# Side-chain chemistry at a nanobody interface with a YodL domain-containing protein

A site that mixes charged and nonpolar groups poses a chemical problem: covering its hydrocarbon is favorable, but stripping water from the neighboring charges is costly unless they find new partners. The target here, a YodL domain-containing protein from Oscillospiraceae, presents such a surface across helix, strand and loop. Because the structures and binding effects described here are computed, experiments might tell a different story.

Target sequence: MASLLDPQRRKQRFLLYQLELDEQNAIPFAFKDVEALKKAGYEQPPAAQYRLVWTGEIYCPTEQSDAEVLKRLFSDFSEELPEGCCGRQIALSDVIELDHEPKRTYYYVSGQNDFRQVRFSPMLAKKDRPEGI

Starting nanobody: EVQLVESGGGLVQPGGSLRLSCVGSGRLSDLRSVGWYRQAPGQEPEFLARIRSSDIIGYADSVKGRFTISRDLAKSTVYLQMDYLKPEDTAVYYCNAIPAETGEKAWGQGTQVTVSS

Predicted starting complex, target first:
């Protein structure tokens, strides 16, 4: 009788970007879905308004889709900030980069089960980390 | 109470490799996360890597690309593979675990790593 084999595993690298907010500059789509982004006049999230707040990896079954990976990331980061994160809990308007070398895909968090593929220019995002993190 | 035991430390030449093990008294599936830290004399403990029960992994910038955390659920063991070791990696290495039920960190006793010619 053939036994079930463990699924092949892959290591998925990801990056989390969050809007950099301040009291003087309201961002009309902050913490809102992709429809609010479009209503604010953006076809794509404006990367220059974002900060890279965490990088990490997740082990997942080789066949696991981006949507399934993103759901796992959202669920986990909604409960607890990862160590070394210089941002806030994951929320709507965040952008997640999945690195599928050589291709990178970017997803706008539009809901806990709603991740919309977007274009995003990571070179424009802020990457400085706050002191003491 | 979860008990943790580190092993695999020792003396290694610069550029060498070591694999540290952290064995827990319970099942890894009962832990929220397991992490590795190190402390050199007179220094604050330094976070290195953490693996969460979701298999999400984070690394400190100082060790990215050189250190790899992994786990074996069947052996109740978390590993830290350390490659391209430098004298500045010399420290006592500690694992800790956060039980899902209590949320209170448990620490191992530590294992010494010395990188020297």
């Amino acid at each position: 009788m053939a036994s079930l084999l463990d699924p092949q595993r892959r290591k998925q690298r990801f990056l989390l970007y969050q809007l950099e907010l301040d009291e003087q500059n309201a961002i009309p789509f902050a913490f809102k879905d992709v429809e609010a982004l479009k209503k604010a006049g953006y076809e794509q999230p404006p990367a220059a308004q974002y900060r890279l707040v965490w990088t990490g990896e997740i082990y997942c079954p080789t066949e696991q889709s981006d949507a399934e990976v993103l759901k796992r990331l959202f669920s986990d980061f909604s409960e607890e900030l990862p160590e070394g994160c210089c941002g806030r809990q994951i929320a709507l308007s965040d952008v997640i980069e999945l690195d599928h070398e050589p291709k990178r895909t970017y997803y706008y968090v539009s809901g806990q089960n709603d991740f919309r593929q977007v274009r995003f220019s990571p070179m424009l995002a802020k990457k400085d980390r706050p002191e003491g993190i | 109470e979860v008990q943790l035991v580190e092993s695999g430390g020792g003396l290694v030449q610069p550029g060498g490799s070591l694999r540290l093990s952290c064995v827990g008294s319970g099942r890894l599936s009962d832990l929220r996360s397991v992490g590795w830290y190190r402390q050199a004399p007179g220094q604050e403990p330094e976070f290195l890597a953490r693996i969460r029960s979701s298999d999400i992994i984070g690394y400190a910038d100082s060790v990215k690309g050189r250190f790899t955390i992994s786990r074996d659920l069947a052996k109740s063991t978390v590993y830290l593979q350390m490659d391209y070791l430098k004298p500045e990696d010399t420290a006592v290495y500690y694992c800790n675990a956060i039980p899902a039920e209590t949320g209170e960190k448990a620490w191992g006793q530590g294992t010494q790593v010395t990188v020297s010619s």

Residues are numbered sequentially along each chain, not by an antibody scheme. The starting binder engages the target mainly through CDR2, with help from framework residues Y37, F47 and K64. Each trial makes a substitution in the parent, the best design so far, and is judged against it.

## Trial 1: R50Y

Tyrosine replaces the binder's R50, a CDR2 residue that forms a salt bridge with target E83. The variant ranks worse and is set aside. It has no reliable pose, but a plausible cost is the loss of a positive partner for the glutamate.

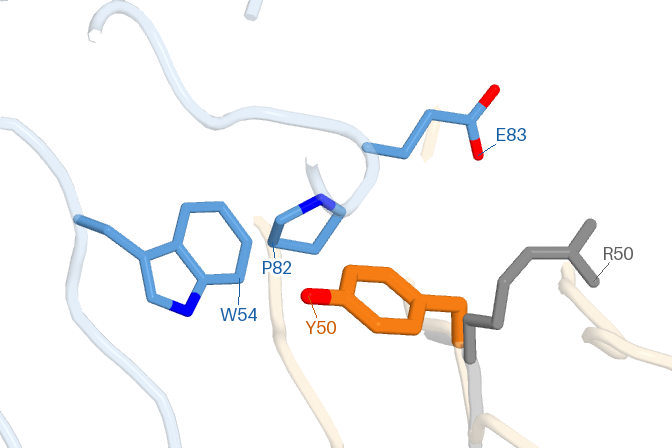
R50Y beside target W54, P82 and E83, with the old side chain in gray, the new one in orange and target residues in blue. In every panel, a dashed line is a polar contact in that particular model; the text follows the consensus of the predictions, so the two can differ.

## Trial 2: I56D

In CDR2, I56 rests against target F14, W54, I58, L73, D76 and F77. With aspartate in its place, the design is predicted to bind far more weakly. Its contacts cannot be assigned with confidence. A carboxylate probably pays heavily for leaving water to enter this largely nonpolar pocket, where target D76 may also repel it.

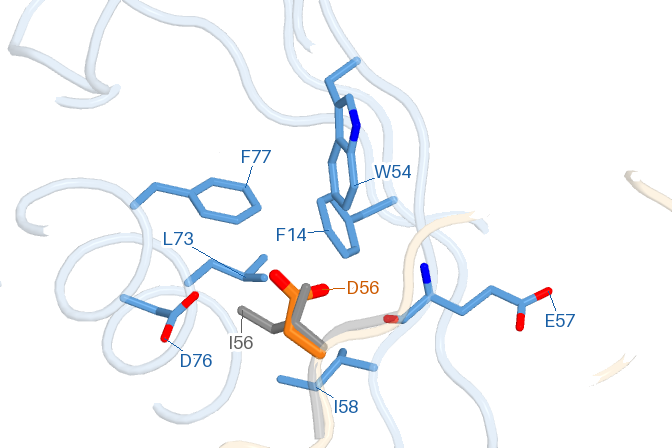
I56D laid onto the parent's pose, among target F14, W54, E57, I58, L73, D76 and F77.

## Trial 3: I56P

The same pocket-filling isoleucine becomes proline. This design ranks far lower, and its placement is uncertain. Although nonpolar, proline has a short reach, restricts the backbone and lacks an amide hydrogen. It may both underfill the pocket and disturb the backbone hydrogen bonds of its neighbors.

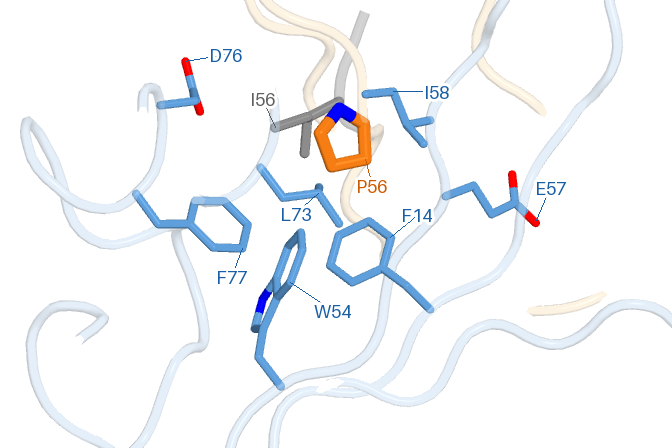
I56P superimposed on the parent's pose, with target F14, W54, E57, I58, L73, D76 and F77.

## Trial 4: R32H

Histidine takes the place of R32 in CDR1, which only grazes target E80. Predicted binding is worse, and no dependable pose emerges. So slight a contact explains little, though arginine may offer a longer-range attraction to this acidic region that a mostly neutral histidine cannot.

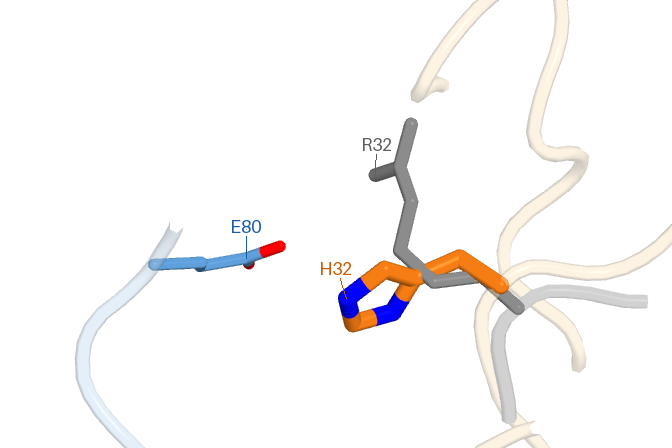
R32H next to target E80.

## Trial 5: I57N

The binder's I57, in CDR2, makes a backbone-to-backbone hydrogen bond with target E57 and leans on target Y59. Changing it to asparagine lowers the ranking and leaves the binding geometry unresolved. Asparagine could make the same backbone bond, so the likelier loss is nonpolar contact with the tyrosine ring, or isoleucine's preference for an extended backbone.

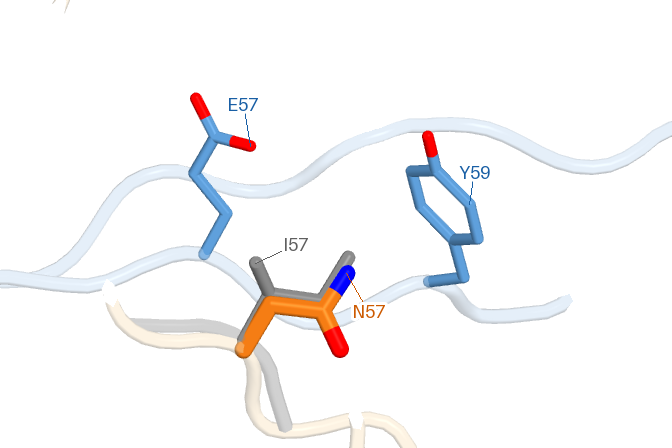
I57N laid onto the parent's pose, beside target E57 and Y59.

## Trial 6: I56L

Leucine replaces its isomer at binder position 56, in the pocket that includes target F14, L73 and F77. The variant is predicted to bind worse, though the penalty is smaller than with aspartate or proline. Without a trustworthy pose, the pattern only suggests that the pocket is sensitive to branching as well as hydrophobicity.

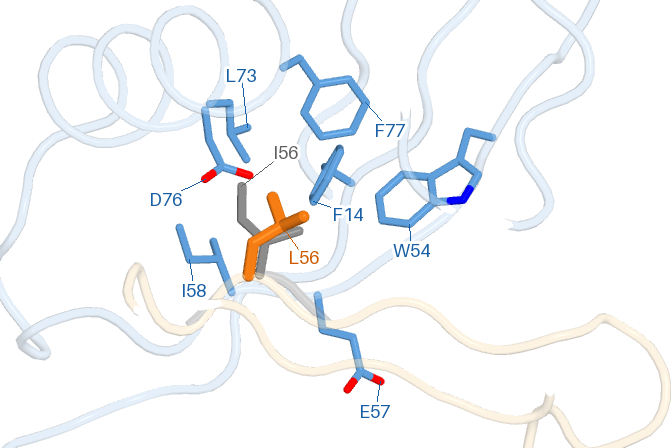
I56L among target F14, W54, E57, I58, L73, D76 and F77.

## Trial 7: R52Y

R52 in CDR2 forms a salt bridge with target D76, hydrogen bonds to the backbone of D76 and E80, and lies against F77. With tyrosine here the design ranks higher, and R52Y is carried forward.

The new ring keeps the contact with target F77, and the tyrosine hydrogen bonds to the backbone of target E83. Binder R32 takes over the salt bridge to D76, and binder Y59 meets target E57. Packing is lost between binder S54 and target D76, and between binder I57 and target Y59. An aromatic partner may suit F77 better, at little electrostatic cost because another arginine now serves the aspartate.

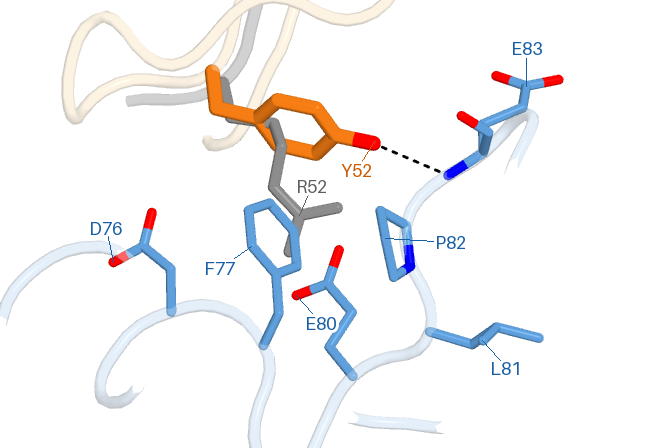
R52Y with target D76, F77, E80, L81, P82 and E83.

## Trial 8: S54Y

Tyrosine is substituted for S54 in CDR2, which hydrogen bonds to target D76 and, through its own backbone, to target R72. The result ranks far below the R52Y parent. No convincing pose is found, perhaps because a bulky ring cannot fit where serine makes a short polar link to the helix.

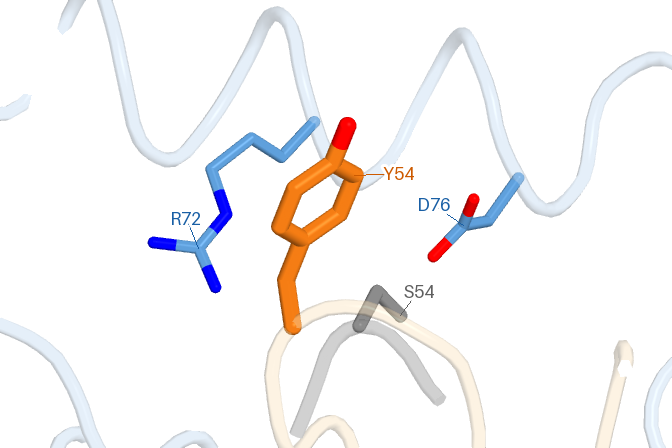
S54Y beside target R72 and D76.

## Trial 9: K105N

K105, a CDR3 residue in marginal contact with target E83, becomes asparagine. Predicted binding weakens greatly, and the complex is poorly defined. The parent's contacts do not account for so large an effect, although removing a positive charge near an acidic loop may contribute.

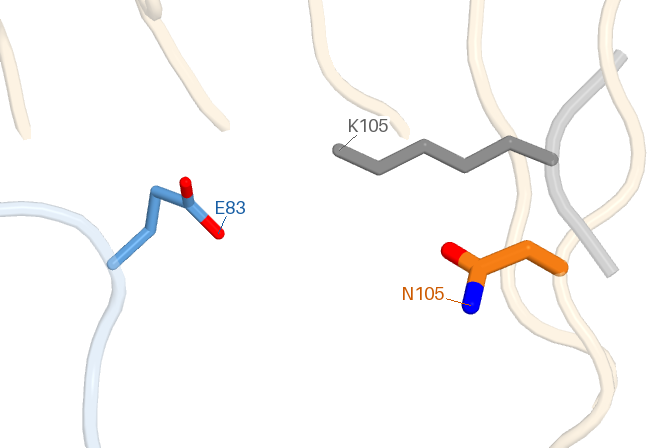
K105N near target E83.

## Trial 10: Y59R

The binder's Y59, in CDR2, lies against target E57 in the parent. Arginine at this position ranks far worse. It could in principle pair with the glutamate, but no reliable pose supports that. The flat, rigid ring may supply packing that a flexible charged chain cannot.

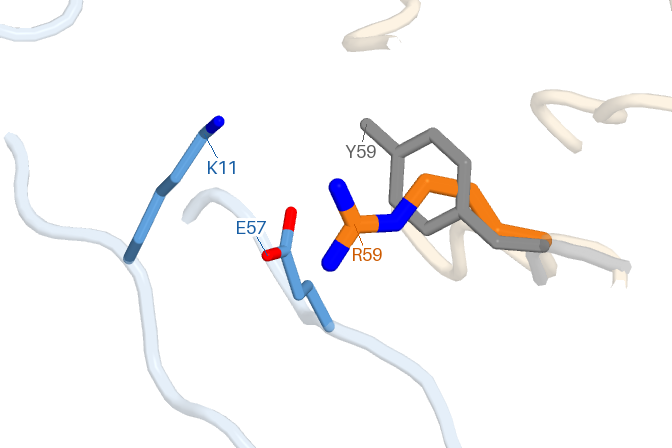
Y59R laid onto the parent's pose, with target K11 and E57.

## Trial 11: G58R

Arginine replaces G58, a CDR2 residue that lightly brushes target W54, T55 and G56. The design is predicted to bind far worse and cannot be placed with confidence. A long, charged side chain may be hard to accommodate beside the tryptophan without giving up its water.

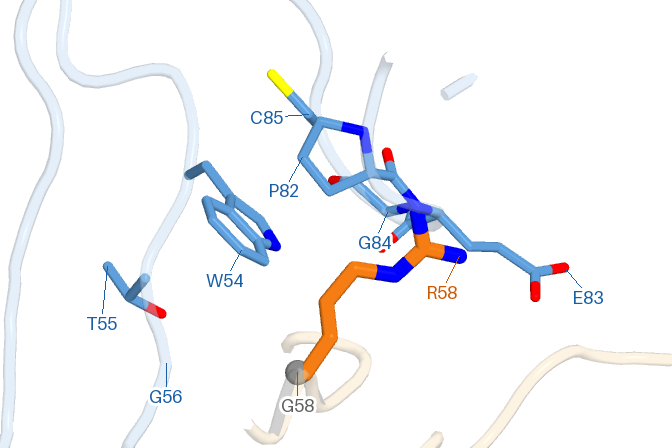
G58R superimposed on the parent's pose, with target W54, T55, G56, P82, E83, G84 and C85.

## Trial 12: Y59L

Binder Y59, the neighbor of target E57, is now changed to leucine. The ranking falls steeply, and the new contacts are uncertain. Since neither arginine nor leucine stands in for tyrosine, the position seems to need its ring shape or hydroxyl rather than charge or hydrophobicity alone.

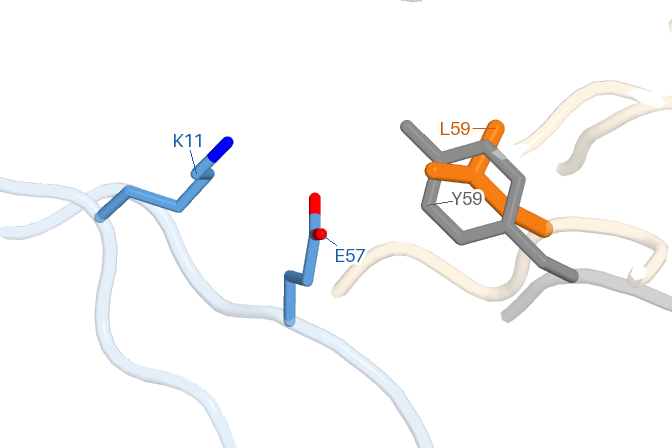
Y59L beside target K11 and E57.

## Trial 13: D55Y

D55 in CDR2 forms a salt bridge with target R9 and sits against target Y59, with which it shares a backbone hydrogen bond. Substituting tyrosine gives far weaker predicted binding and no settled pose. The charge pair is necessarily lost, and the added bulk may also interfere with the backbone pairing.

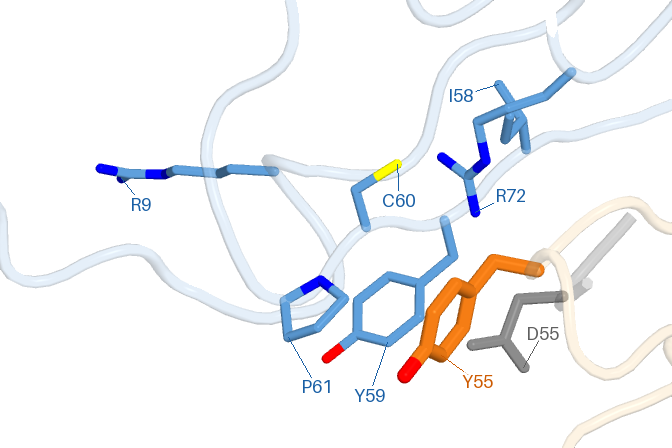
D55Y with target R9, I58, Y59, C60, P61 and R72.

## Trial 14: G58I

Isoleucine is placed at binder position 58, where glycine only skims target W54, T55 and G56. This variant is predicted to bind more tightly, making R52Y+G58I the parent.

The pose shifts, and the new side chain nestles against target W54 and I58. Binder R32 gains contact with target E79, binder S33 hydrogen bonds to target E80, and binder Y52 meets target D76. Salt bridges disappear between binder R32 and target D76 and E80, and between binder R50 and target E83. Burying nonpolar surface, together with the other new contacts, plausibly outweighs those losses. The contrast with arginine suggests that there is room here for a side chain, provided it is compact and hydrophobic.

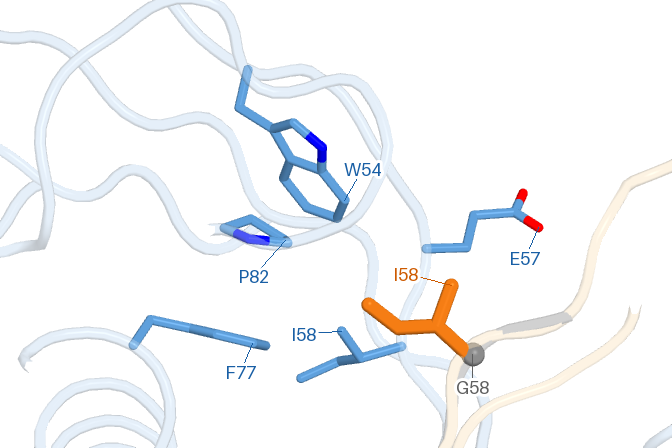
G58I with the old binder laid onto the new pose, beside target W54, E57, I58, F77 and P82.

## Trial 15: S53R

S53 in CDR2, which has only a glancing contact with target D76, becomes arginine. The design ranks better, so the parent is now R52Y+S53R+G58I. The arginine likewise scarcely reaches D76, and the new contact lies elsewhere, between framework T68 and target L5. Local contacts therefore do not explain the gain, though extra positive charge near the acidic helix may help.

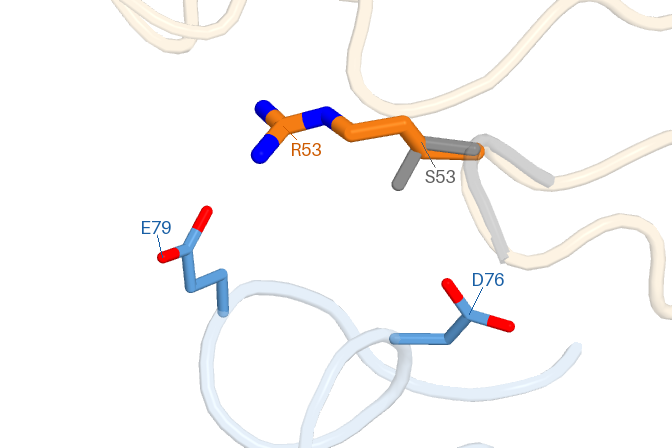
S53R near target D76 and E79.

## Trial 16: I56T

In the shifted pose, binder I56 touches target I58, R72 and L73. Replacing it with threonine ranks far lower. Threonine keeps the contact with target I58 and hydrogen bonds to target D76, but no longer packs against R72 or L73. Binder I58 gains contact with target F77, while binder S54 loses its backbone hydrogen bond to D76. Threonine branches as isoleucine does, so the result suggests that nonpolar bulk is needed too, and that a new hydrogen bond does not repay its loss.

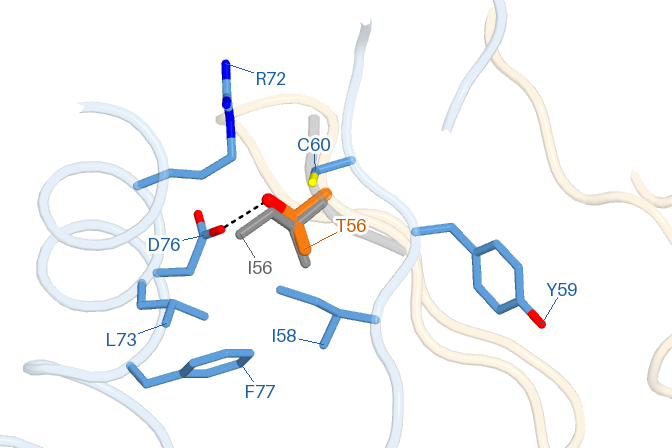
I56T among target I58, Y59, C60, R72, L73, D76 and F77.

## Trial 17: Y52K

Lysine replaces binder Y52, which now lies across target D76, F77 and E80. The variant is predicted to bind far more weakly, and the parent is retained. No credible pose is available, but tyrosine has now outranked both arginine and lysine here. Broad ring contact appears to matter more than positive charge, despite the acidic neighbors.

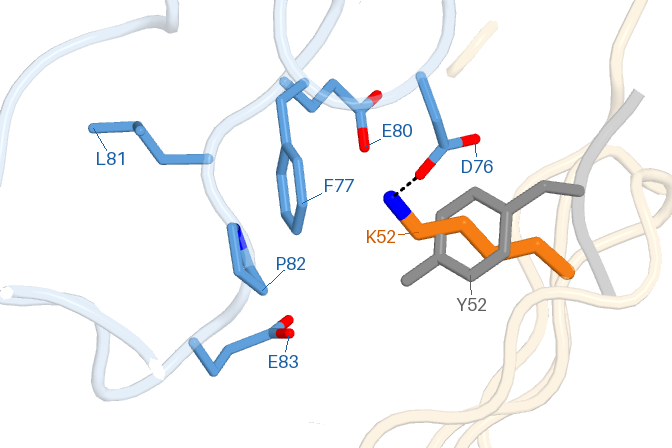
Y52K with target D76, F77, E80, L81, P82 and E83.

## R52Y+S53R+G58I

The best design overall carries R52Y+S53R+G58I. It ranks far better than the starting nanobody, and its interface is predicted with confidence.

Final sequence: EVQLVESGGGLVQPGGSLRLSCVGSGRLSDLRSVGWYRQAPGQEPEFLARIYRSDIIIYADSVKGRFTISRDLAKSTVYLQMDYLKPEDTAVYYCNAIPAETGEKAWGQGTQVTVSS

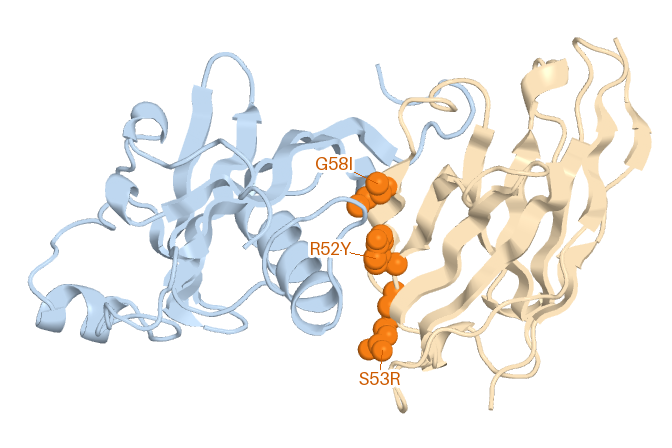
The whole final complex, with the target in pale blue, the binder in pale orange and the side chains of R52Y+S53R+G58I as orange spheres.

## What the target asks of a binder

The predictions favor an interface carried by CDR2 and built around nonpolar contact. Binder I56 fits against target I58, R72 and L73, and outranks every alternative tried, including leucine. Binder I58 covers target W54, I58 and P82, while Y52 spreads over target D76, F77 and E80. Tyrosine is also preferred at binder position 59, where it ends up against the target's own Y59.

Around this center, the predictions favor a small hydrogen-bonding serine at binder position 54, beside target R72 and D76, and an aspartate at 55 to pair with target R9. Isoleucine suits position 57, whose backbone bonds to that of target Y59 in the final pose. The target's acidic stretch is met by binder R32 at E79, by S33 and I98 at E80, and by Y37 and F47 at E83. Framework K64 pairs with target E57.

Basic side chains are favored at binder positions 32, 50, 53 and 105, although contacts explain this only partly, and all but 53 are tested only before the pose shifts. That preference does not extend to positions 52, 58 or 59, where the predictions argue against positive charge. They also argue against a polar residue or proline at 56, asparagine at 57, and a bulky ring at 54 or 55.